# A nanobody against a Sordariomycetes PH domain-containing protein

Target, a PH domain-containing protein from Sordariomycetes (possibly one domain of it): MMKPLYNAFIRTHHITSRKKVQRLRHAAQVLQVDFVMLRFGGAPGLMYVESQSEEAVAEWVAAVHSLRYKDYRCLRKPSPVQAAEFGAQADANIAVERLGDGFHEIYSVAEFGKQIDLRGLRDWWQKAMGYKSE

Starting binder, a 113-residue nanobody: QVQLQESGGGLVQAGGSLRLSCAASGNTSRIYKMGWYRQAPGKEREFVAAIFSGGSTKYADSVKGRFTISRDNAKNTVYLQMNSLKPEDTAVYYCASNFGRYWGQGTQVTVSS

Predicted complex (target, then binder):
């Protein structure tokens, strides 16, 4: 019982190529990644991935890198999520609006951040975005 | 999917102890976090304690030093040892996994003064 959760977080200038998004969707299917969401549209481009397979997360991130998005930065590299990164307040949140497993497109930074908060990673997210000091 | 079954609730006098169990069944390999939450009458459900896949734990401030969460991975079971119980600990206690993805049905804990 209980395996680690691995995740990663990527920022780009933008995400507007349907061809690239479809290649990433296909990669997630082949690699059996549990959850991906990306913020489609103009700046900033944001992508979040999680899986209980470290290799799946790492290979999916490599696929993103290979597509040469403008201003690509992996703000949180593939790694196990630490207990200290989970906030107690998120446990009390109602999970009704939390996106389930799969590949999701999101169209605002606010909604993207909300989904991270619903996963208990609000502090992790704020540090990654530069809203809060490391 | 995953099913969670709580047990061990009951009536206890203030200062007493109680141990709750949460047995998980089904696709338990999908669990990365197990936790306990409680809901007192007229109040919102609140976090009590959690244990993560690596063995790390977290506690609400109101229970630190009195409650201990532990696990037995071979039995797919998580425990909540509750010591030095107070009347304000009275609530329905729920086992949950993965930030509320799966919930048990709850077990009543009543602490009399």
């Amino acid at each position: 019982m209980m395996k680690p959760l691995y995740n990663a977080f990527i920022r780009t200038h933008h995400i507007t190529s349907r061809k690239k998004v479809q290649r990433l969707r296909h990669a997630a299917q082949v690699l059996q990644v549990d959850f991906v969401m990306l913020r489609f549209g103009g700046a900033p481009g944001l992508m979040y991935v999680e899986s209980q397979s470290e290799e799946a997360v790492a290979e999916w991130v490599a696929a993103v890198h290979s597509l040469r998005y403008k201003d690509y930065r992996c703000l949180r590299k593939p790694s196990p999520v630490q207990a200290a990164e989970f906030g107690a307040q998120a446990d009390a949140n109602i999970a009704v609006e939390r996106l389930g497993d799969g590949f999701h497109e999101i169209y605002s930074v606010a909604e993207f951040g909300k989904q991270i908060d619903l996963r208990g990673l609000r502090d992790w997210w704020q540090k990654a975005m530069g809203y809060k000091s490391e | 999917q995953v099913q969670l079954q709580e047990s061990g609730g009951g009536l206890v006098q203030a200062g007493g102890s109680l141990r709750l169990s949460c047995a998980a069944s089904g696709n338990t390999s999908r669990i990365y976090k197990m936790g306990w939450y409680r809901q007192a009458p007229g109040k919102e459900r609140e976090f009590v304690a959690a244990i993560f896949s690596g063995g790390s734990t977290k506690y609400a401030d109101s229970v630190k030093g009195r409650f201990t969460i532990s696990r037995d991975n071979a039995k797919n079971t998580v425990y909540l040892q509750m010591n030095s119980l107070k009347p304000e600990d009275t609530a329905v206690y729920y086992c949950a996994s993965n930030f509320g993805r799966y919930w048990g049905q709850g077990t009543q804990v009543t602490v009399s003064s």

The site consisted mostly of target loops. The binder's CDR1 lay against the target's N-terminus, Met1 to Leu5, and reached target Asp101. Binder Tyr32, Phe52 and Phe99, one from each CDR, gathered around target Phe86, while the framework met target Ala88 and Asp91. Numbering is sequential along each chain and follows no antibody scheme.

All structures and binding effects here came from computation, with nothing measured experimentally. Each variant was compared with its parent, the best design up to that point.

## Around target Phe86 and along CDR1

The swap p.Phe52Ser removed a CDR2 ring that rested on target Ala83 and Phe86. The model reported impaired binding. It could not place the variant reliably, but serine probably left too little nonpolar surface against that patch.

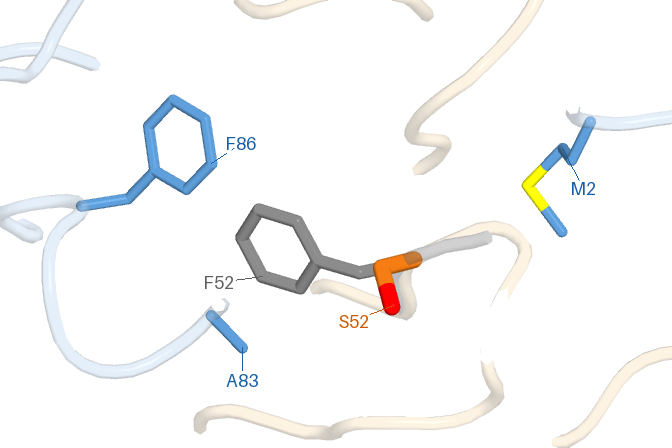
The swap p.Phe52Ser on the parent's pose, with the old side chain gray, the new one orange and target Met2, Ala83 and Phe86 blue. Each close-up shows one of several predicted models, with close polar atoms joined by dashes; the discussion ignores those that don't recur across predictions.

One variant combined p.Tyr32His, p.Ser56Leu and p.Phe99Ala. The tyrosine had touched target Leu5 and Phe86, the serine had grazed target Ala83, and the phenylalanine had lain against target Phe86, Arg119 and Gly120. This set was a predicted loser for binding. No dependable pose emerged; thinner packing around target Phe86 was a plausible cause.

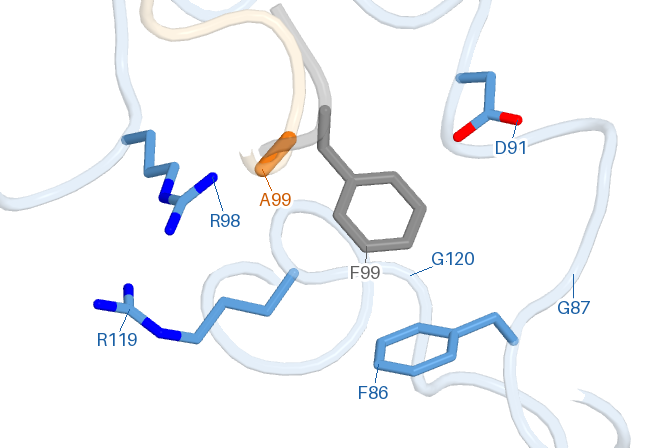
The swap p.Phe99Ala on the parent's pose, near target Phe86, Arg119 and Gly120.

In CDR1, p.Arg30Lys replaced an arginine that formed a salt bridge with target Asp101. The computed effect on binding was about neutral, and the parent was kept. The lysine paired with target Asp34 instead, so one salt bridge apparently stood in for the other.

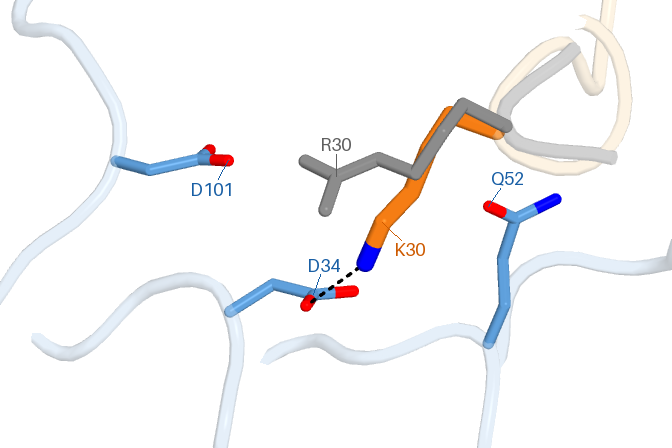
The swap p.Arg30Lys beside target Asp34, Gln52 and Asp101.

Next came p.Ser29His, p.Phe52Tyr and p.Phe99Leu. The serine had touched target Lys3 and made a backbone hydrogen bond to target Gln52, while both rings had contacted target Phe86. The model estimated that binding diminished. Without a trustworthy pose, the loss could not be traced to any one swap.

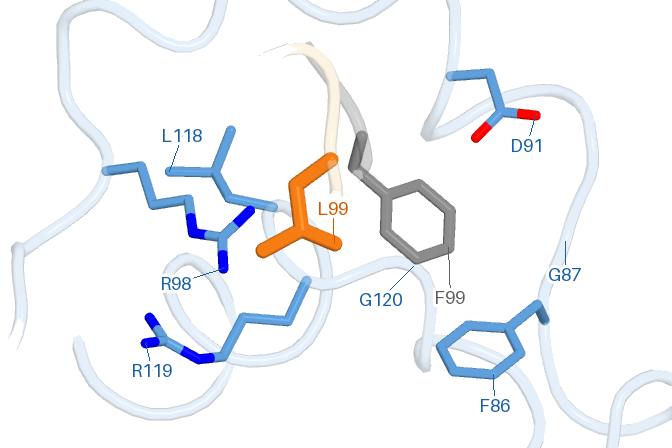
The swap p.Phe99Leu on the parent's pose, near target Phe86, Leu118 and Arg119.

The swap p.Lys33Glu reversed the charge of a CDR1 residue that only brushed target Met2. The binder was expected to bind less tightly. Its placement was uncertain, and so faint a contact explained little, though the glutamate may have been repelled by nearby target Asp91.

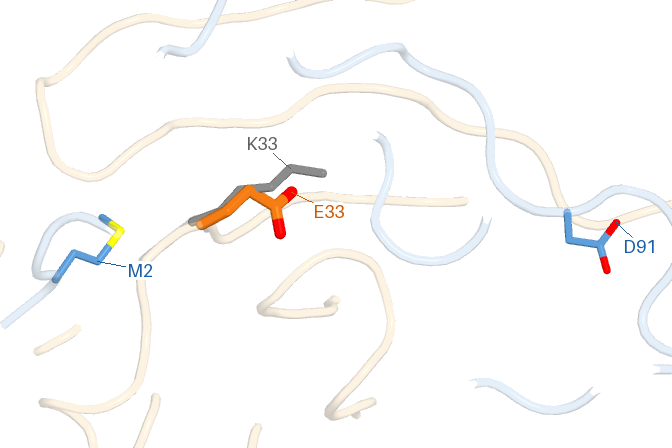
The swap p.Lys33Glu with target Met2 and Asp91.

In CDR3, p.Asn98Ile, p.Phe99Tyr and p.Gly100Thr came together. The asparagine had made a backbone hydrogen bond to target Arg98, the ring had met target Phe86, Arg119 and Gly120, and the glycine had skimmed target Ala95. The predicted outcome for target engagement was a loss. No reliable complex resulted, perhaps because the branched residues and added hydroxyl disturbed the loop's fit.

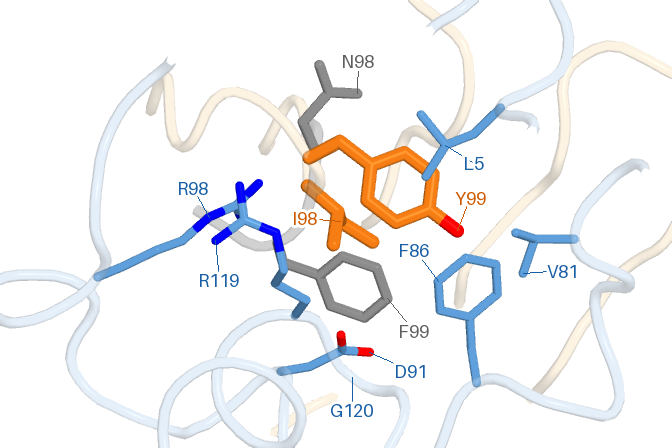
The swaps p.Phe99Tyr and p.Asn98Ile on the parent's pose, near target Phe86, Arg98 and Arg119.

## The target's N-terminus and the flanks of Phe86

Still on the starting design, p.Lys33Gln, p.Ser53Gly and p.Arg101Leu altered all three CDRs. The lysine had brushed target Met2, the serine had sat against target Met2, Lys3 and Pro4, and the arginine had lacked a steady partner. The model reported greatly improved binding, and this variant became the parent.

The new residues made only light contacts, with binder Leu101 reaching Ile94 and Ala95 on a target helix. Elsewhere, binder Tyr32 gained a hydrogen bond to target Arg98, binder Ser56 gained one to the backbone of target Ala83, and binder Phe99 met target Ile94. Binder Ile31 lost its backbone bond with target Lys3. Shedding two positive charges and some CDR2 bulk may have let the loops settle better, but no swap was tested alone.

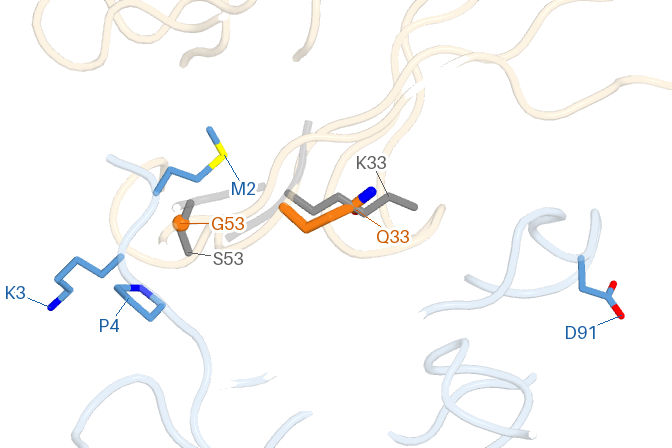
The swaps p.Ser53Gly and p.Lys33Gln with target Met2, Lys3, Pro4 and Asp91.

The swap p.Lys58Phe replaced a CDR2 lysine that hydrogen-bonded to the backbone of target Phe86. It was a predicted loser by a wide margin. The model found no settled pose, and the likely cost was that bond, which a phenyl ring cannot donate.

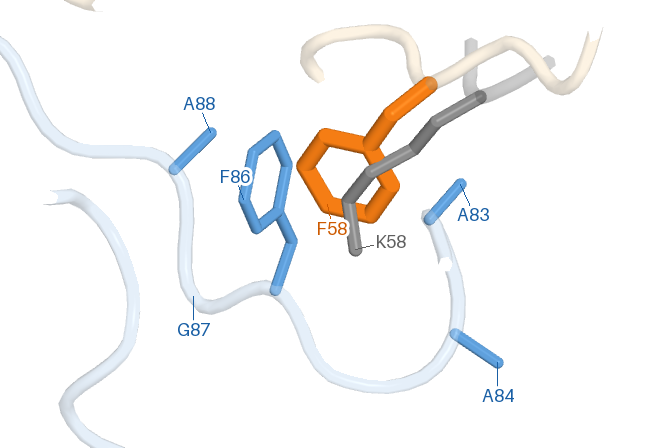
The swap p.Lys58Phe beside target Ala83, Phe86 and Gly87.

In CDR3, p.Phe99Val replaced a ring that now touched target Phe86, Gln89, Ala90, Ile94 and Leu118 to Gly120. The computed effect on binding was a large improvement, and the swap was carried forward. Valine kept only target Phe86 and Arg119, while binder Phe47 gained packing on target Phe86 and binder Phe52 on target Gln82. A compact hydrophobic side chain probably let the surrounding surface seat better. Alanine and leucine had appeared here only alongside other swaps, so their own effects remained unknown.

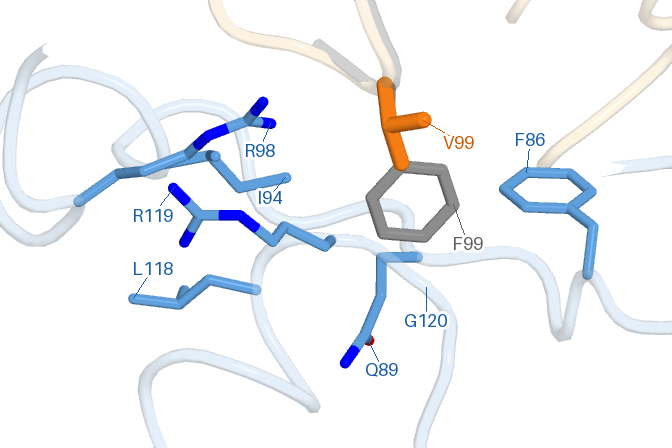
The swap p.Phe99Val among target Phe86, Ile94 and Arg119.

## Where CDR1 and CDR2 meet the target loops

Another variant joined p.Thr28Tyr, p.Phe52Ile and p.Gly100Ile. The threonine had grazed target Met1 and Met2, the ring had covered target Val81 to Ala83 and Phe86, and the glycine had skimmed target Ile94 and Ala95. The model estimated diminished binding. Binder Ile100 gained packing on target Gln89, Ala90 and Ala95, but binder Ile52 lost target Val81. Binder Ile31 also lost packing on target Met1 and a backbone bond with target Met2, and binder Arg30, despite a new salt bridge to target Glu50, approached the like charge of target Arg119. These costs may have outweighed the gains.

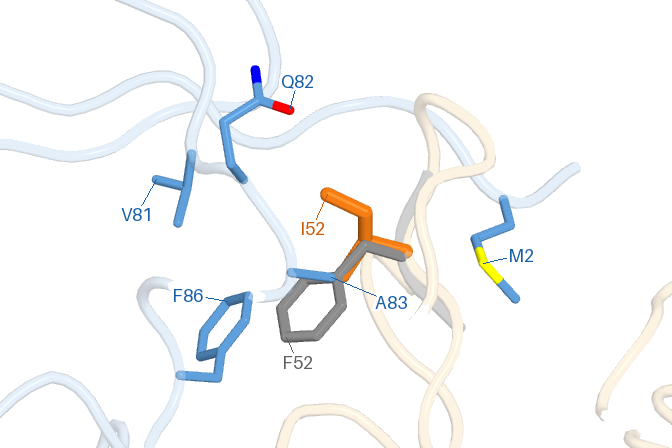
The swap p.Phe52Ile with target Val81, Gln82, Ala83 and Phe86.

The swap p.Tyr32Lys removed a CDR1 ring that leaned on target Leu5 and hydrogen-bonded to target Arg98. The binder was expected to bind far less tightly. No convincing pose was found; lysine presumably sacrificed both contacts and brought a positive charge toward that arginine.

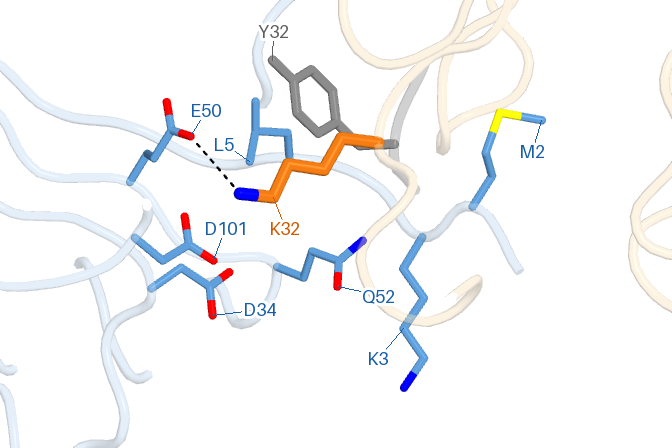
The swap p.Tyr32Lys with target Leu5, Asp34, Glu50 and Gln52.

The swaps p.Tyr32Phe, p.Phe52Trp and p.Gly54Phe changed that same tyrosine, the ring over target Val81 to Ala83 and Phe86, and a glycine at the edge of target Pro4. The predicted outcome for engagement was a large loss. Binder Phe32 and Trp52 retained the old packing, and binder Phe54 met target Pro4 and Pro80. However, the tyrosine's bond to target Arg98 vanished, as did the backbone bond from binder Ile31 to target Gln52. Extra aromatic surface and a new backbone bond from binder Val99 to target Arg98 apparently could not compensate.

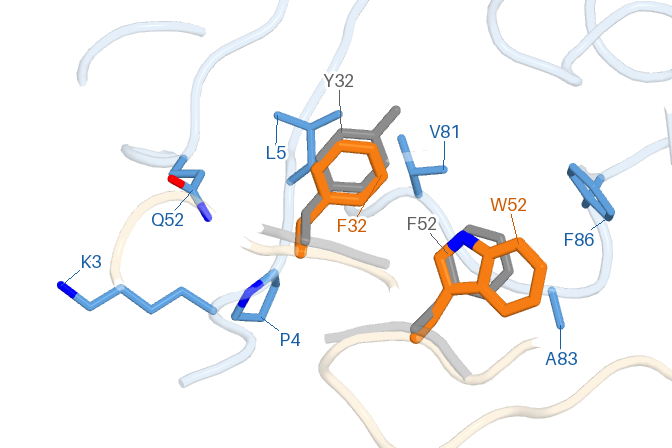
The swaps p.Phe52Trp and p.Tyr32Phe with target Leu5, Val81, Ala83 and Phe86.

Next were p.Arg30Asn, p.Gly53Ser and p.Ser56Arg. The parent's arginine had bridged target Asp34 and Asp101, its glycine had lightly touched target Met2 to Pro4, and its serine had bonded to the backbone of target Ala83. The model reported severely impaired binding. It gave no reliable pose, but removing the charge that faced the two aspartates probably contributed.

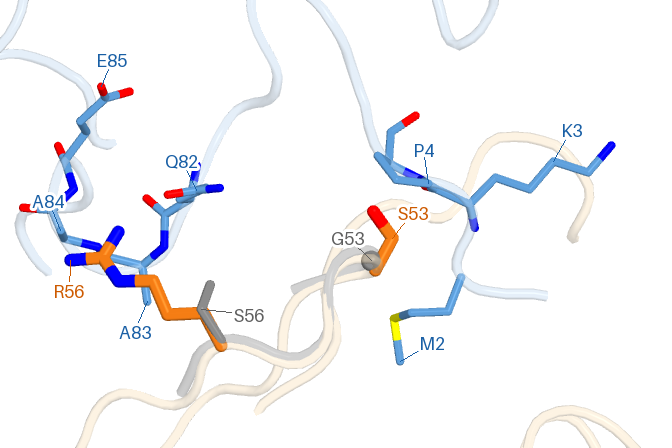
The swaps p.Ser56Arg and p.Gly53Ser on the parent's pose, near target Met2 to Pro4 and Gln82 to Glu85.

On its own, p.Gly53Met put a long side chain where glycine had just skimmed target Met2, Lys3 and Pro4. It was a heavy loser for predicted binding. Methionine packed against all three, but binder Ile31 and Asn76 lost target Met1, and the backbone bond between binder Ile31 and target Met2 broke. The added bulk probably wedged the target's N-terminus away from CDR1.

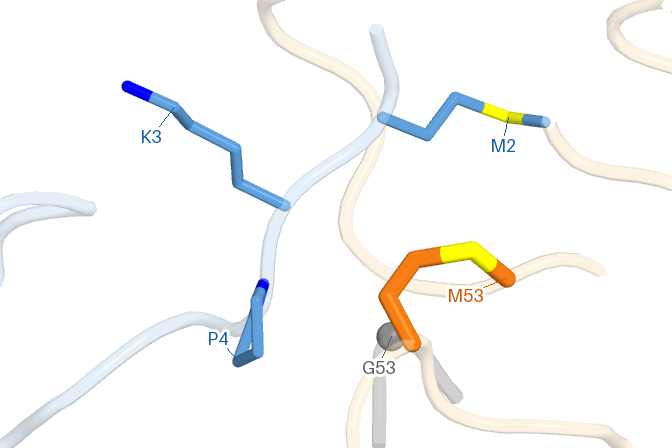
The swap p.Gly53Met against target Met2, Lys3 and Pro4.

One variant carried p.Arg30Lys, p.Met34Val and p.Phe52Thr. The arginine had paired with target Asp34 and Asp101, the methionine had touched target Met1 and Met2, and the ring had covered target Val81 to Ala83 and Phe86. The computed effect on binding was an improvement, making this the new parent.

Binder Lys30 kept both salt bridges, Val34 only grazed target Met2, and Thr52 still met target Ala83 and Phe86. Binder Tyr32 and Gln33 gained packing on target Phe86 as binder Phe47 lost it, and binder Ile31 lost its backbone bond with target Met2. Threonine, with a methyl group that serine lacks, may have preserved enough packing while making room for CDR1, although its share of the gain was not isolated.

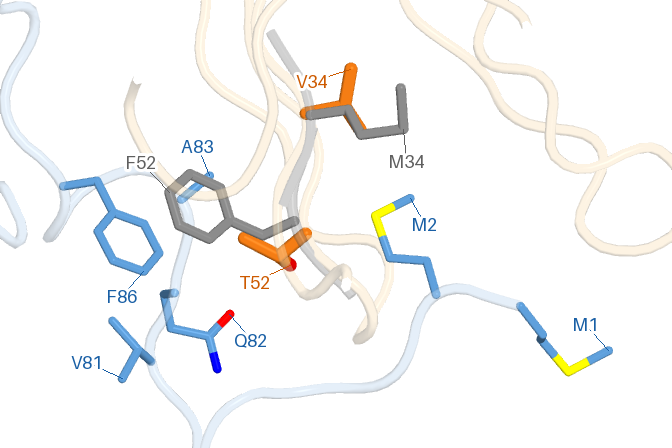
The swaps p.Phe52Thr and p.Met34Val with target Met1, Met2, Ala83 and Phe86.

The swaps p.Tyr32Asp, p.Gly53Leu and p.Ser56Glu followed. The tyrosine had engaged target Leu5, Phe86 and Arg98, the glycine had bordered target Met2 to Pro4, and the serine had hydrogen-bonded to target Gln82 and Ala83. The model estimated sharply diminished binding. The variant could not be placed with confidence; lost aromatic packing, lost hydrogen bonds and crowding at the target's N-terminus were all plausible causes.

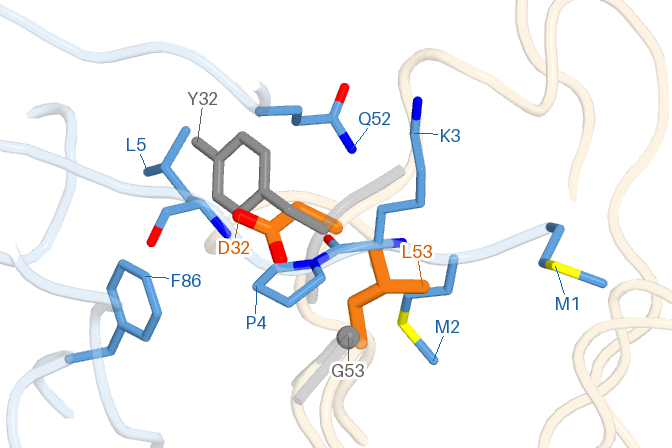
The swaps p.Tyr32Asp and p.Gly53Leu on the parent's pose, near target Met1 to Leu5 and Phe86.

## The whole interface

The best design carried p.Arg30Lys, p.Lys33Gln, p.Met34Val, p.Phe52Thr, p.Ser53Gly, p.Phe99Val and p.Arg101Leu, and was predicted to bind far better than the start.

Final sequence: QVQLQESGGGLVQAGGSLRLSCAASGNTSKIYQVGWYRQAPGKEREFVAAITGGGSTKYADSVKGRFTISRDNAKNTVYLQMNSLKPEDTAVYYCASNVGLYWGQGTQVTVSS

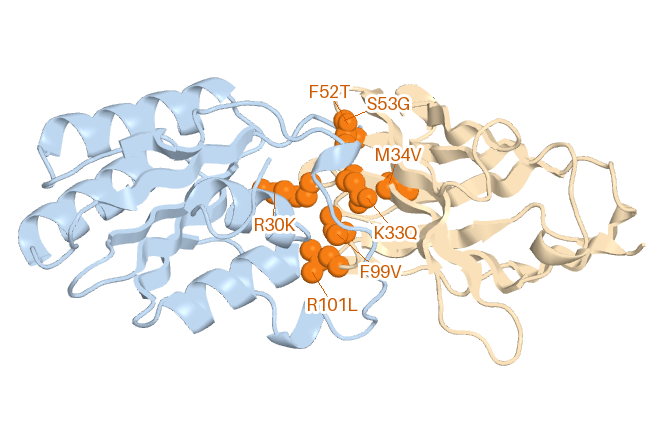
The final complex, with the target pale blue, the binder pale orange and side chains that differ from the start as orange spheres.

The predictions favored a close fit around target Phe86, built from binder Tyr32, which also hydrogen-bonded to target Arg98, and a compact hydrophobic Val99. Binder Gln33 and Thr52 joined that cluster and Leu101 lay against target Ala95 and Arg98, though each was tested only in combination. Around it, the predictions favored lysine or arginine at binder position 30 for target Asp34 and Asp101, hydrogen-bond donors at binder positions 56 and 58 for the target backbone, and glycine at binder position 53 beside the target's N-terminus.

On the binder, they disfavored bulk at 53, a charged replacement for Tyr32, glutamate at 33, serine at 52 and phenylalanine at 58. Larger side chains often added contacts yet lowered predicted binding when CDR1's backbone hydrogen bonds were lost in the exchange.